Student: The target is an HPt domain-containing protein from Bacteroidota: MDDKNNLIDLTYLNEISDGSNELIHDLIHLFFVQIPEYQAALNDLHDKKDWFNLGRMAHKAKAAILMVGMQELAQELKKLEENAKEEKNIHEYKEIIVKFVRDSNAAIKELQEIKNKL

The starting binder is a nanobody: QVQLVETGGGLVQPGGSLRLSCTASGFTSSGLPMNWVRQAPGKGLEWLSGINYKGSKISYADSVKGRFTISRDNAKNTLYLQMNSLQPDDTAVYFCARDLLFSEEPDPDDFDYWGQGTQVTVSS

In silico complex, binder last:
Amino acid sequence: MDDKNNLIDLTYLNEISDGSNELIHDLIHLFFVQIPEYQAALNDLHDKKDWFNLGRMAHKAKAAILMVGMQELAQELKKLEENAKEEKNIHEYKEIIVKFVRDSNAAIKELQEIKNKL
Amino acid sequence: QVQLVETGGGLVQPGGSLRLSCTASGFTSSGLPMNWVRQAPGKGLEWLSGINYKGSKISYADSVKGRFTISRDNAKNTLYLQMNSLQPDDTAVYFCARDLLFSEEPDPDDFDYWGQGTQVTVSS
């Protein structure tokens, strides 16, 4: 597929930063702060079977993922958000959360390299 | 860290106007979508309006469309809400709030940062 950057698409960040490396740096830092919190919350809410709040947390995680252009993962989180609202397909939730943790950790590494070049 | 401070609330007669301001501190606030939300006494949160980072996308709740106008001045890190033709049921605490992505119908429970609010009272 795309050899240069398989996870991150900077289109949105570049658009909202309007060329400001300082703003891009701040938005990447925000991602670094939020992602571990979302990872912990998704796992905790799943363990507690709190499906309503799991869906709300999936929505927040989806927004952060879309900010860095990870469309495929965002679609999985959208599925989690919508299904958790209706308590449908519960057996699929953990798999989505595991994928989110794995791919968002990989995104953090890729964003760290991008941040270092700014 | 982000701080949002609303000003411009107060007492106004029915049919009157007010302009609310929300001043943001923190560099990331000027590049992110902003929203106005209100909470009437004994009621839940009601999203009113949202604006993207450039002001090129703006959305309004049906209850305020045509009467309220959102705008922003990114050089001053300030968000505005011009409220015209105010009615007693517009009485509420008004908040500004930040989101990561612009949405035309956001859920205020999903906003990540909130101001303290400013009281608007519409009464004769």

Where do they meet?

Tutor: Every structure here, and every gain, loss or tie, is computed rather than measured. Numbering is sequential along each chain, with no antibody scheme. The target's helices offer a largely hydrophobic patch, including Tyr12, Ile16, Leu23, Leu27, Ala63, Ala64, Leu66 and Met67, bordered by polar residues such as Glu15, Asp26, Arg56, His59 and Lys60. The binder's CDR1 lies by Leu27 and CDR2 by Ile16, while CDR3 reaches from Tyr12 to Arg56. Each step is compared with the reference, the best design so far.

Student: Should L32W+L101R be considered a gain-of-binding variant?

Tutor: No, it loses much of its predicted binding. In the reference, binder Leu32 rests on target Leu27, and Leu101 on target Tyr12, Ala63 and Leu66. The variant cannot be placed reliably. Bulk or charge may disrupt these hydrophobic contacts, but either mutation could be responsible.

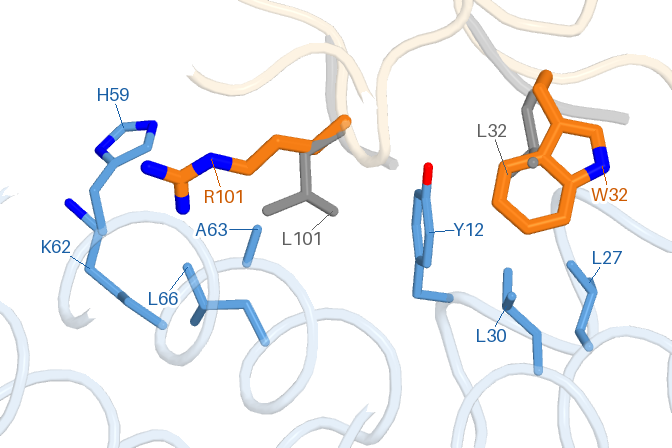
L32W+L101R is overlaid on the reference pose, with old side chains gray, new ones orange, and target residues including Tyr12, Leu27 and Leu66 blue. In every panel, a dashed line is a polar contact in that particular model; only those that persist from model to model count as bonds in the text.

Student: What's the likely effect of R98M+L101F?

Tutor: Likely a loss in binding. Binder Arg98 grazes target Leu30, whereas methionine finds no lasting contact. Phe101 keeps target Tyr12 and Leu66 but loses Ala63, so a ring may fit less well. Among other shifts, binder Asp110 comes near the like-charged target Glu81.

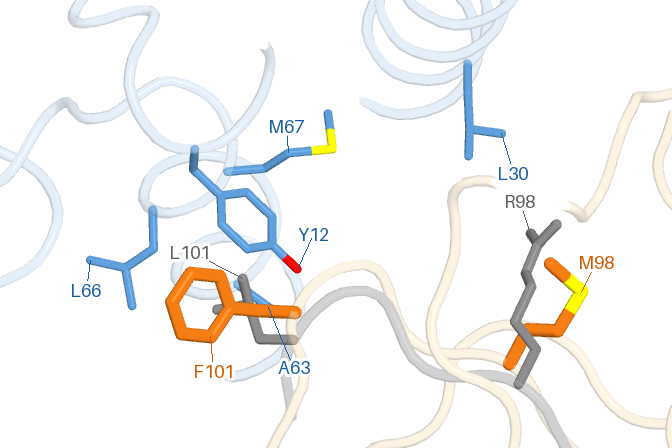
R98M+L101F is shown with target Tyr12, Leu30, Ala63 and Leu66.

Student: Does D110S hurt binding?

Tutor: No, predicted binding is essentially unchanged, and the reference stays. Serine still touches target His59, but gives up aspartate's hydrogen bond to it and the salt bridge to target Arg56. Those bonds may be dispensable, or offset by binder Leu100 now reaching target Met67.

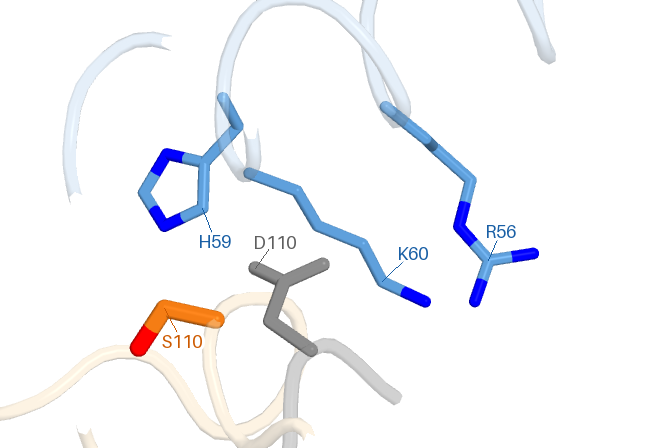
D110S is shown with target Arg56, His59 and Lys60.

Student: Can you tell me whether F27D+L100V improves or worsens binding?

Tutor: It worsens it, in the prediction. Binder Phe27 lies against target Glu22 and Asp26, which might repel an aspartate. Binder Leu100 covers target Ala63 and Ala64, where valine might fall short. Both ideas are tentative, since the variant has no dependable placement.

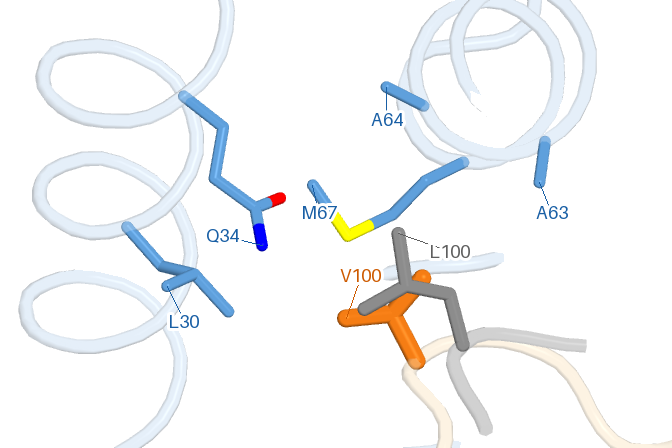
L100V is shown with target Ala63, Ala64 and Met67.

Student: Does Y53K+D107W+D109Q count as a gain?

Tutor: No, modelled binding falls sharply, and no clear pose emerges. Binder Tyr53 hydrogen-bonds to target Glu15 and leans on Ile16, while binder Asp107 and Asp109 form salt bridges with target Arg56. The ring and both charges disappear together, so their costs cannot be separated.

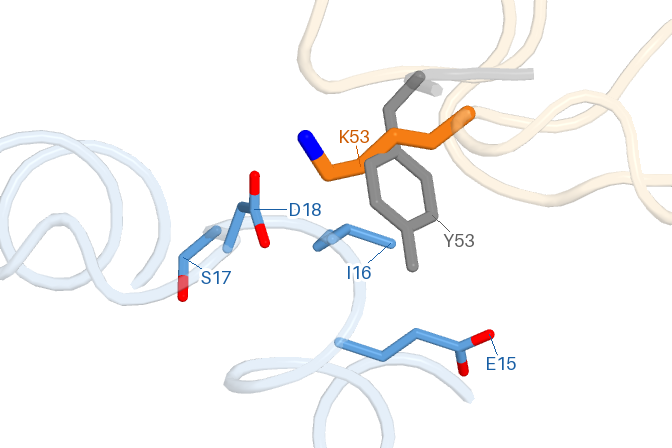
Y53K is shown with target Glu15 and Ile16.

Student: What should I expect from G31A+Y53H?

Tutor: Likely a gain in binding, and this becomes the reference. Binder Gly31 only brushes target Ile16 and Leu23, whereas alanine settles against Leu27. His53 keeps target Ile16 but loses tyrosine's contacts with Glu15. The added methyl may fill a hydrophobic gap, though neither mutation is tested alone.

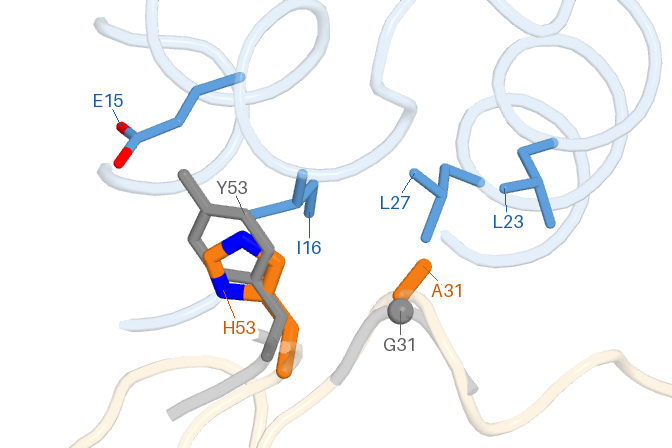
G31A+Y53H is shown with target Glu15, Ile16, Leu23 and Leu27.

Student: Does H53K+D112Q hurt binding?

Tutor: Yes, it is predicted to hurt badly. Binder His53 touches target Ile16, and binder Asp112 hydrogen-bonds to target Gln34. With both replaced, the pose is uncertain. Lysine may substitute poorly for a ring, but both of its appearances so far involve other mutations.

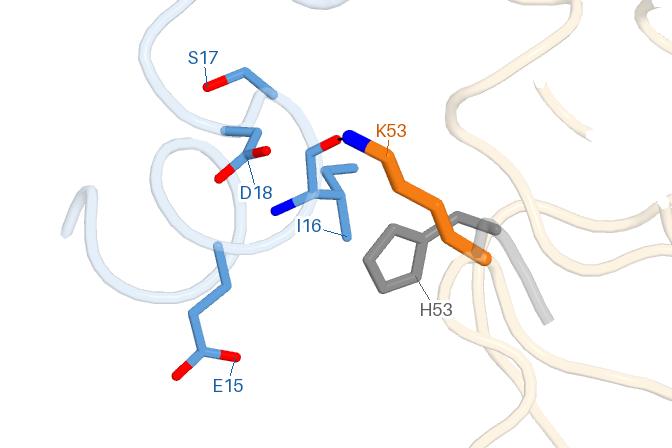
H53K is shown with target Glu15, Ile16 and Asp18.

Student: Does H53F+L100M improve or worsen binding?

Tutor: It worsens predicted binding. The ring at binder position 53 trades target Ile16 for Leu23. Met100 retains leucine's backbone hydrogen bond to target Tyr12 and its alanine contacts, adding Leu30 and Met67. Meanwhile, binder Asp109 stops resting against target Arg56. Extra hydrophobic contact in one place does not guarantee a better interface.

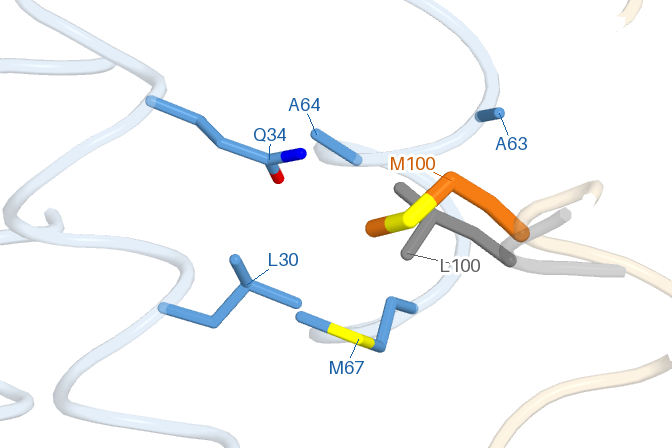
L100M is shown with target Leu30, Ala63, Ala64 and Met67.

Student: Is L101V+E105D+D109E a gain-of-binding variant?

Tutor: No, it is expected to lose binding. Binder Val101 gains target Met67 but loses Tyr12, perhaps because it is shorter than leucine. Glu109 preserves the salt bridge to target Arg56, while binder Asp107 loses its own. Binder position 105 has no stable contact either way.

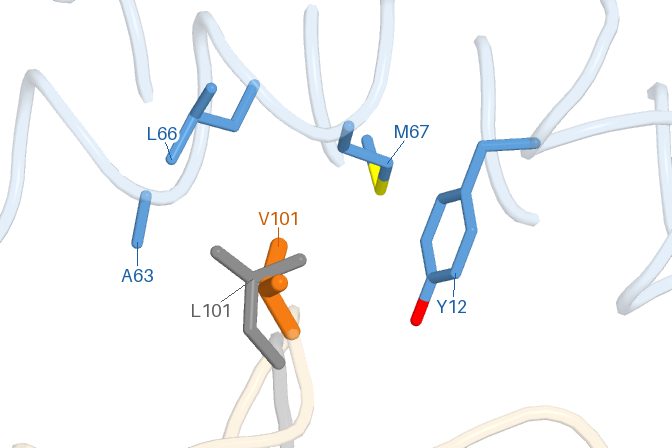
L101V is shown with target Tyr12, Ala63, Leu66 and Met67.

Student: What's the likely effect of S30M+L101D?

Tutor: Likely a large loss in binding, with no trustworthy pose. Binder Ser30 merely skims target Leu23, but Leu101 nestles among target Tyr12, Ala63 and Leu66. Burying a carboxylate there would mean stripping away its water, which makes L101D the more plausible culprit.

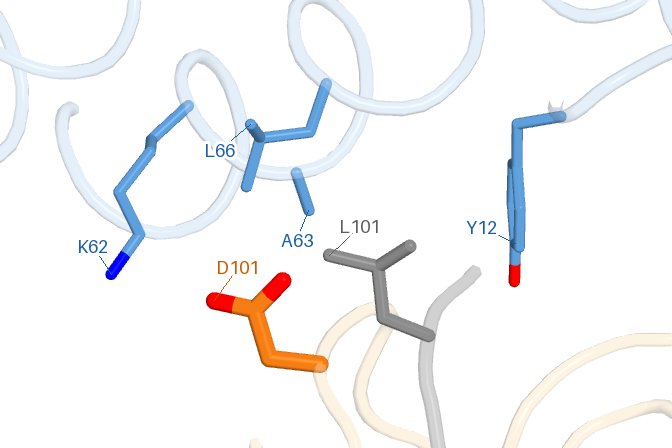
L101D is shown with target Tyr12, Ala63 and Leu66.

Student: Does S30R+S103H+D107E hurt binding?

Tutor: No, it helps predicted binding, and all three mutations enter the reference. Yet none holds a steady contact: the light touch on target Leu23 and binder Asp107's salt bridge are gone. Binder Asp110 also loses its bridge to target Arg56 and its packing against His59. In exchange, binder Phe27 reaches target Leu23, and binder Asp109 and Phe111 gain backbone hydrogen bonds with target Lys60. The benefit may come indirectly, from loops settling differently.

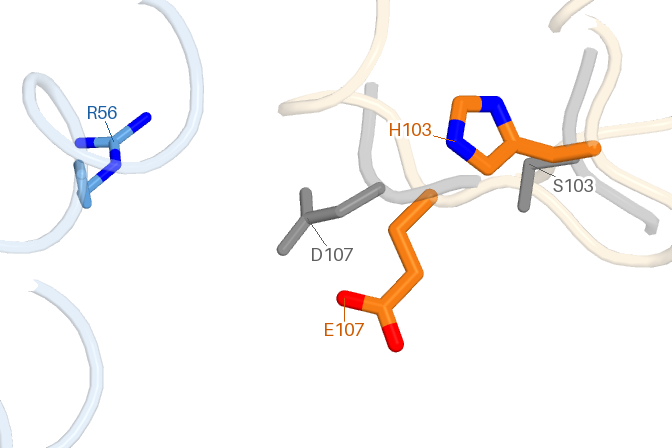
S103H+D107E is shown with target Arg56.

Student: Can you tell me whether D99S improves or worsens binding?

Tutor: It improves computed binding and is carried forward. Neither aspartate nor serine at this binder position steadily touches the target, so contacts do not explain it. Removing the charge might ease the shape of CDR3 beside Leu100 and Leu101.

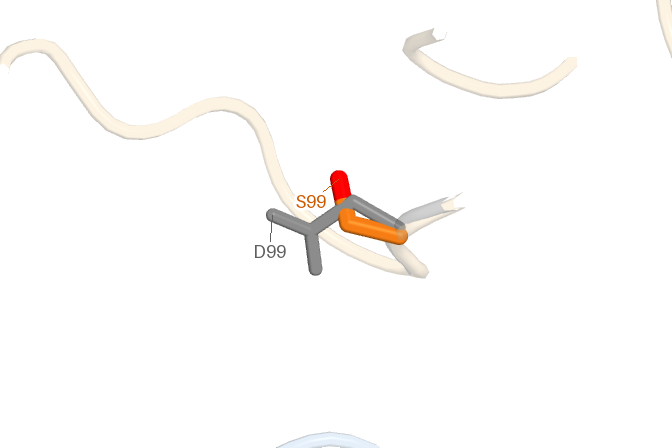
D99S is shown with no target residue near enough to draw.

Student: Should T28R+L32I+E107D be considered a gain?

Tutor: No, predicted binding drops steeply. Binder Thr28 rests on target Asp26, while arginine instead forms a salt bridge with Glu22. Ile32 only grazes target Leu27 and Leu30, where leucine sits firmly on Leu27. Asp107 loses glutamate's faint touch on target His59. Contacts elsewhere with target Leu23, Met67 and Lys60 also go, and the new bridge apparently cannot compensate.

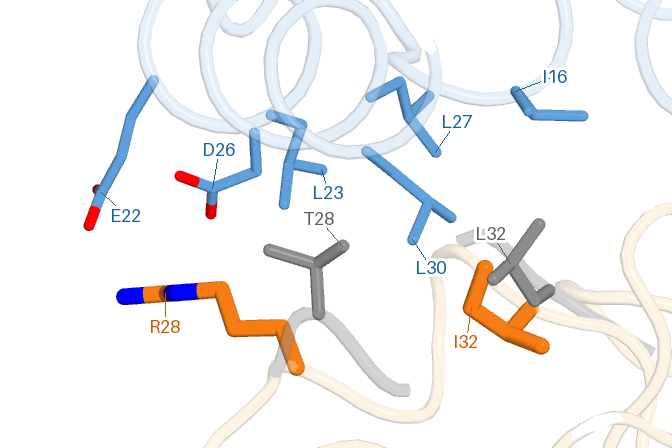
T28R+L32I is shown with target Glu22, Asp26, Leu27 and Leu30.

Student: What is A31V likely to do?

Tutor: Likely no real change in binding, so alanine stays. Valine keeps alanine's contacts with target Leu23 and Leu27 and adds Ile16. There seems to be room for it, without a clear reward.

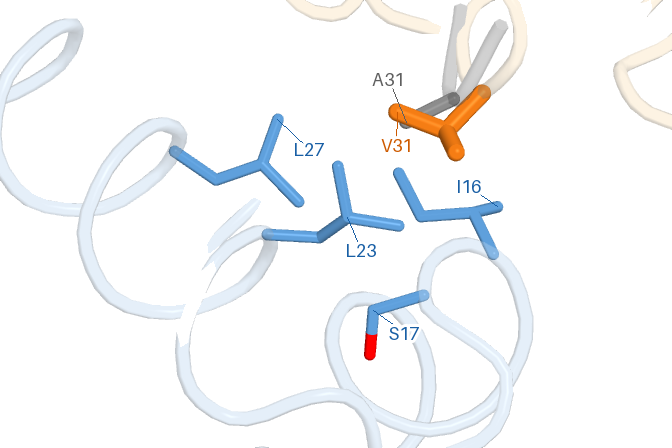
A31V is shown with target Ile16, Leu23 and Leu27.

Student: Does A31F+D109Y hurt binding?

Tutor: Yes, modelled binding suffers greatly. Binder Phe31 keeps target Leu23 but loses Leu27, perhaps through excess bulk. Tyr109 still lies against target Arg56 and His59, but lacks aspartate's salt bridge to Arg56 and backbone hydrogen bond with Lys60. Either mutation could contribute.

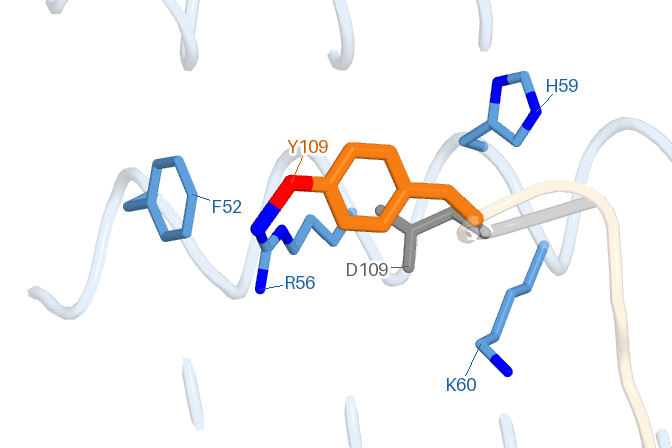
D109Y is shown with target Arg56, His59 and Lys60.

Student: Which design comes out best overall?

Tutor: The one carrying S30R+G31A+Y53H+D99S+S103H+D107E. It is predicted to be far better than the start, with a confidently modelled interface: QVQLVETGGGLVQPGGSLRLSCTASGFTSRALPMNWVRQAPGKGLEWLSGINHKGSKISYADSVKGRFTISRDNAKNTLYLQMNSLQPDDTAVYFCARSLLFHEEPEPDDFDYWGQGTQVTVSS

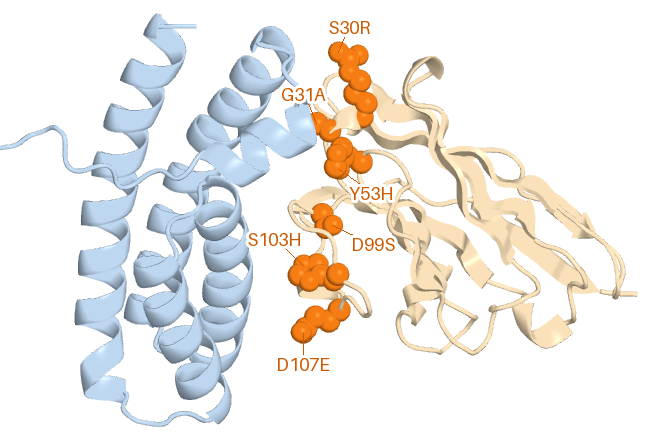
The final complex shows the target in pale blue and the binder in pale orange, with side chains that differ from the start as orange spheres.

Student: What does this target want from a binder?

Tutor: The predictions favor leucines on its hydrophobic patch: binder Leu32 on target Leu27, Leu100 on target Ala63, Ala64 and Met67, and Leu101 on target Tyr12, Ala63 and Leu66. Beside them, they favor a small nonpolar residue at binder position 31, alanine or valine, and histidine at 53 against target Glu15 and Ile16.

At the polar edge, the favored design pairs binder Asp109 with target Arg56, makes backbone hydrogen bonds with target Lys60, and bonds binder Asp112 to target Gln34. The charge on binder Asp110 looks optional, and serine beats aspartate at 99 without steady contact.

The predictions argue against charge at binder position 101, reshaping those leucines, lysine at 53, and large rings at 31 and 109. Those warnings come from combined mutations, so each is an inference.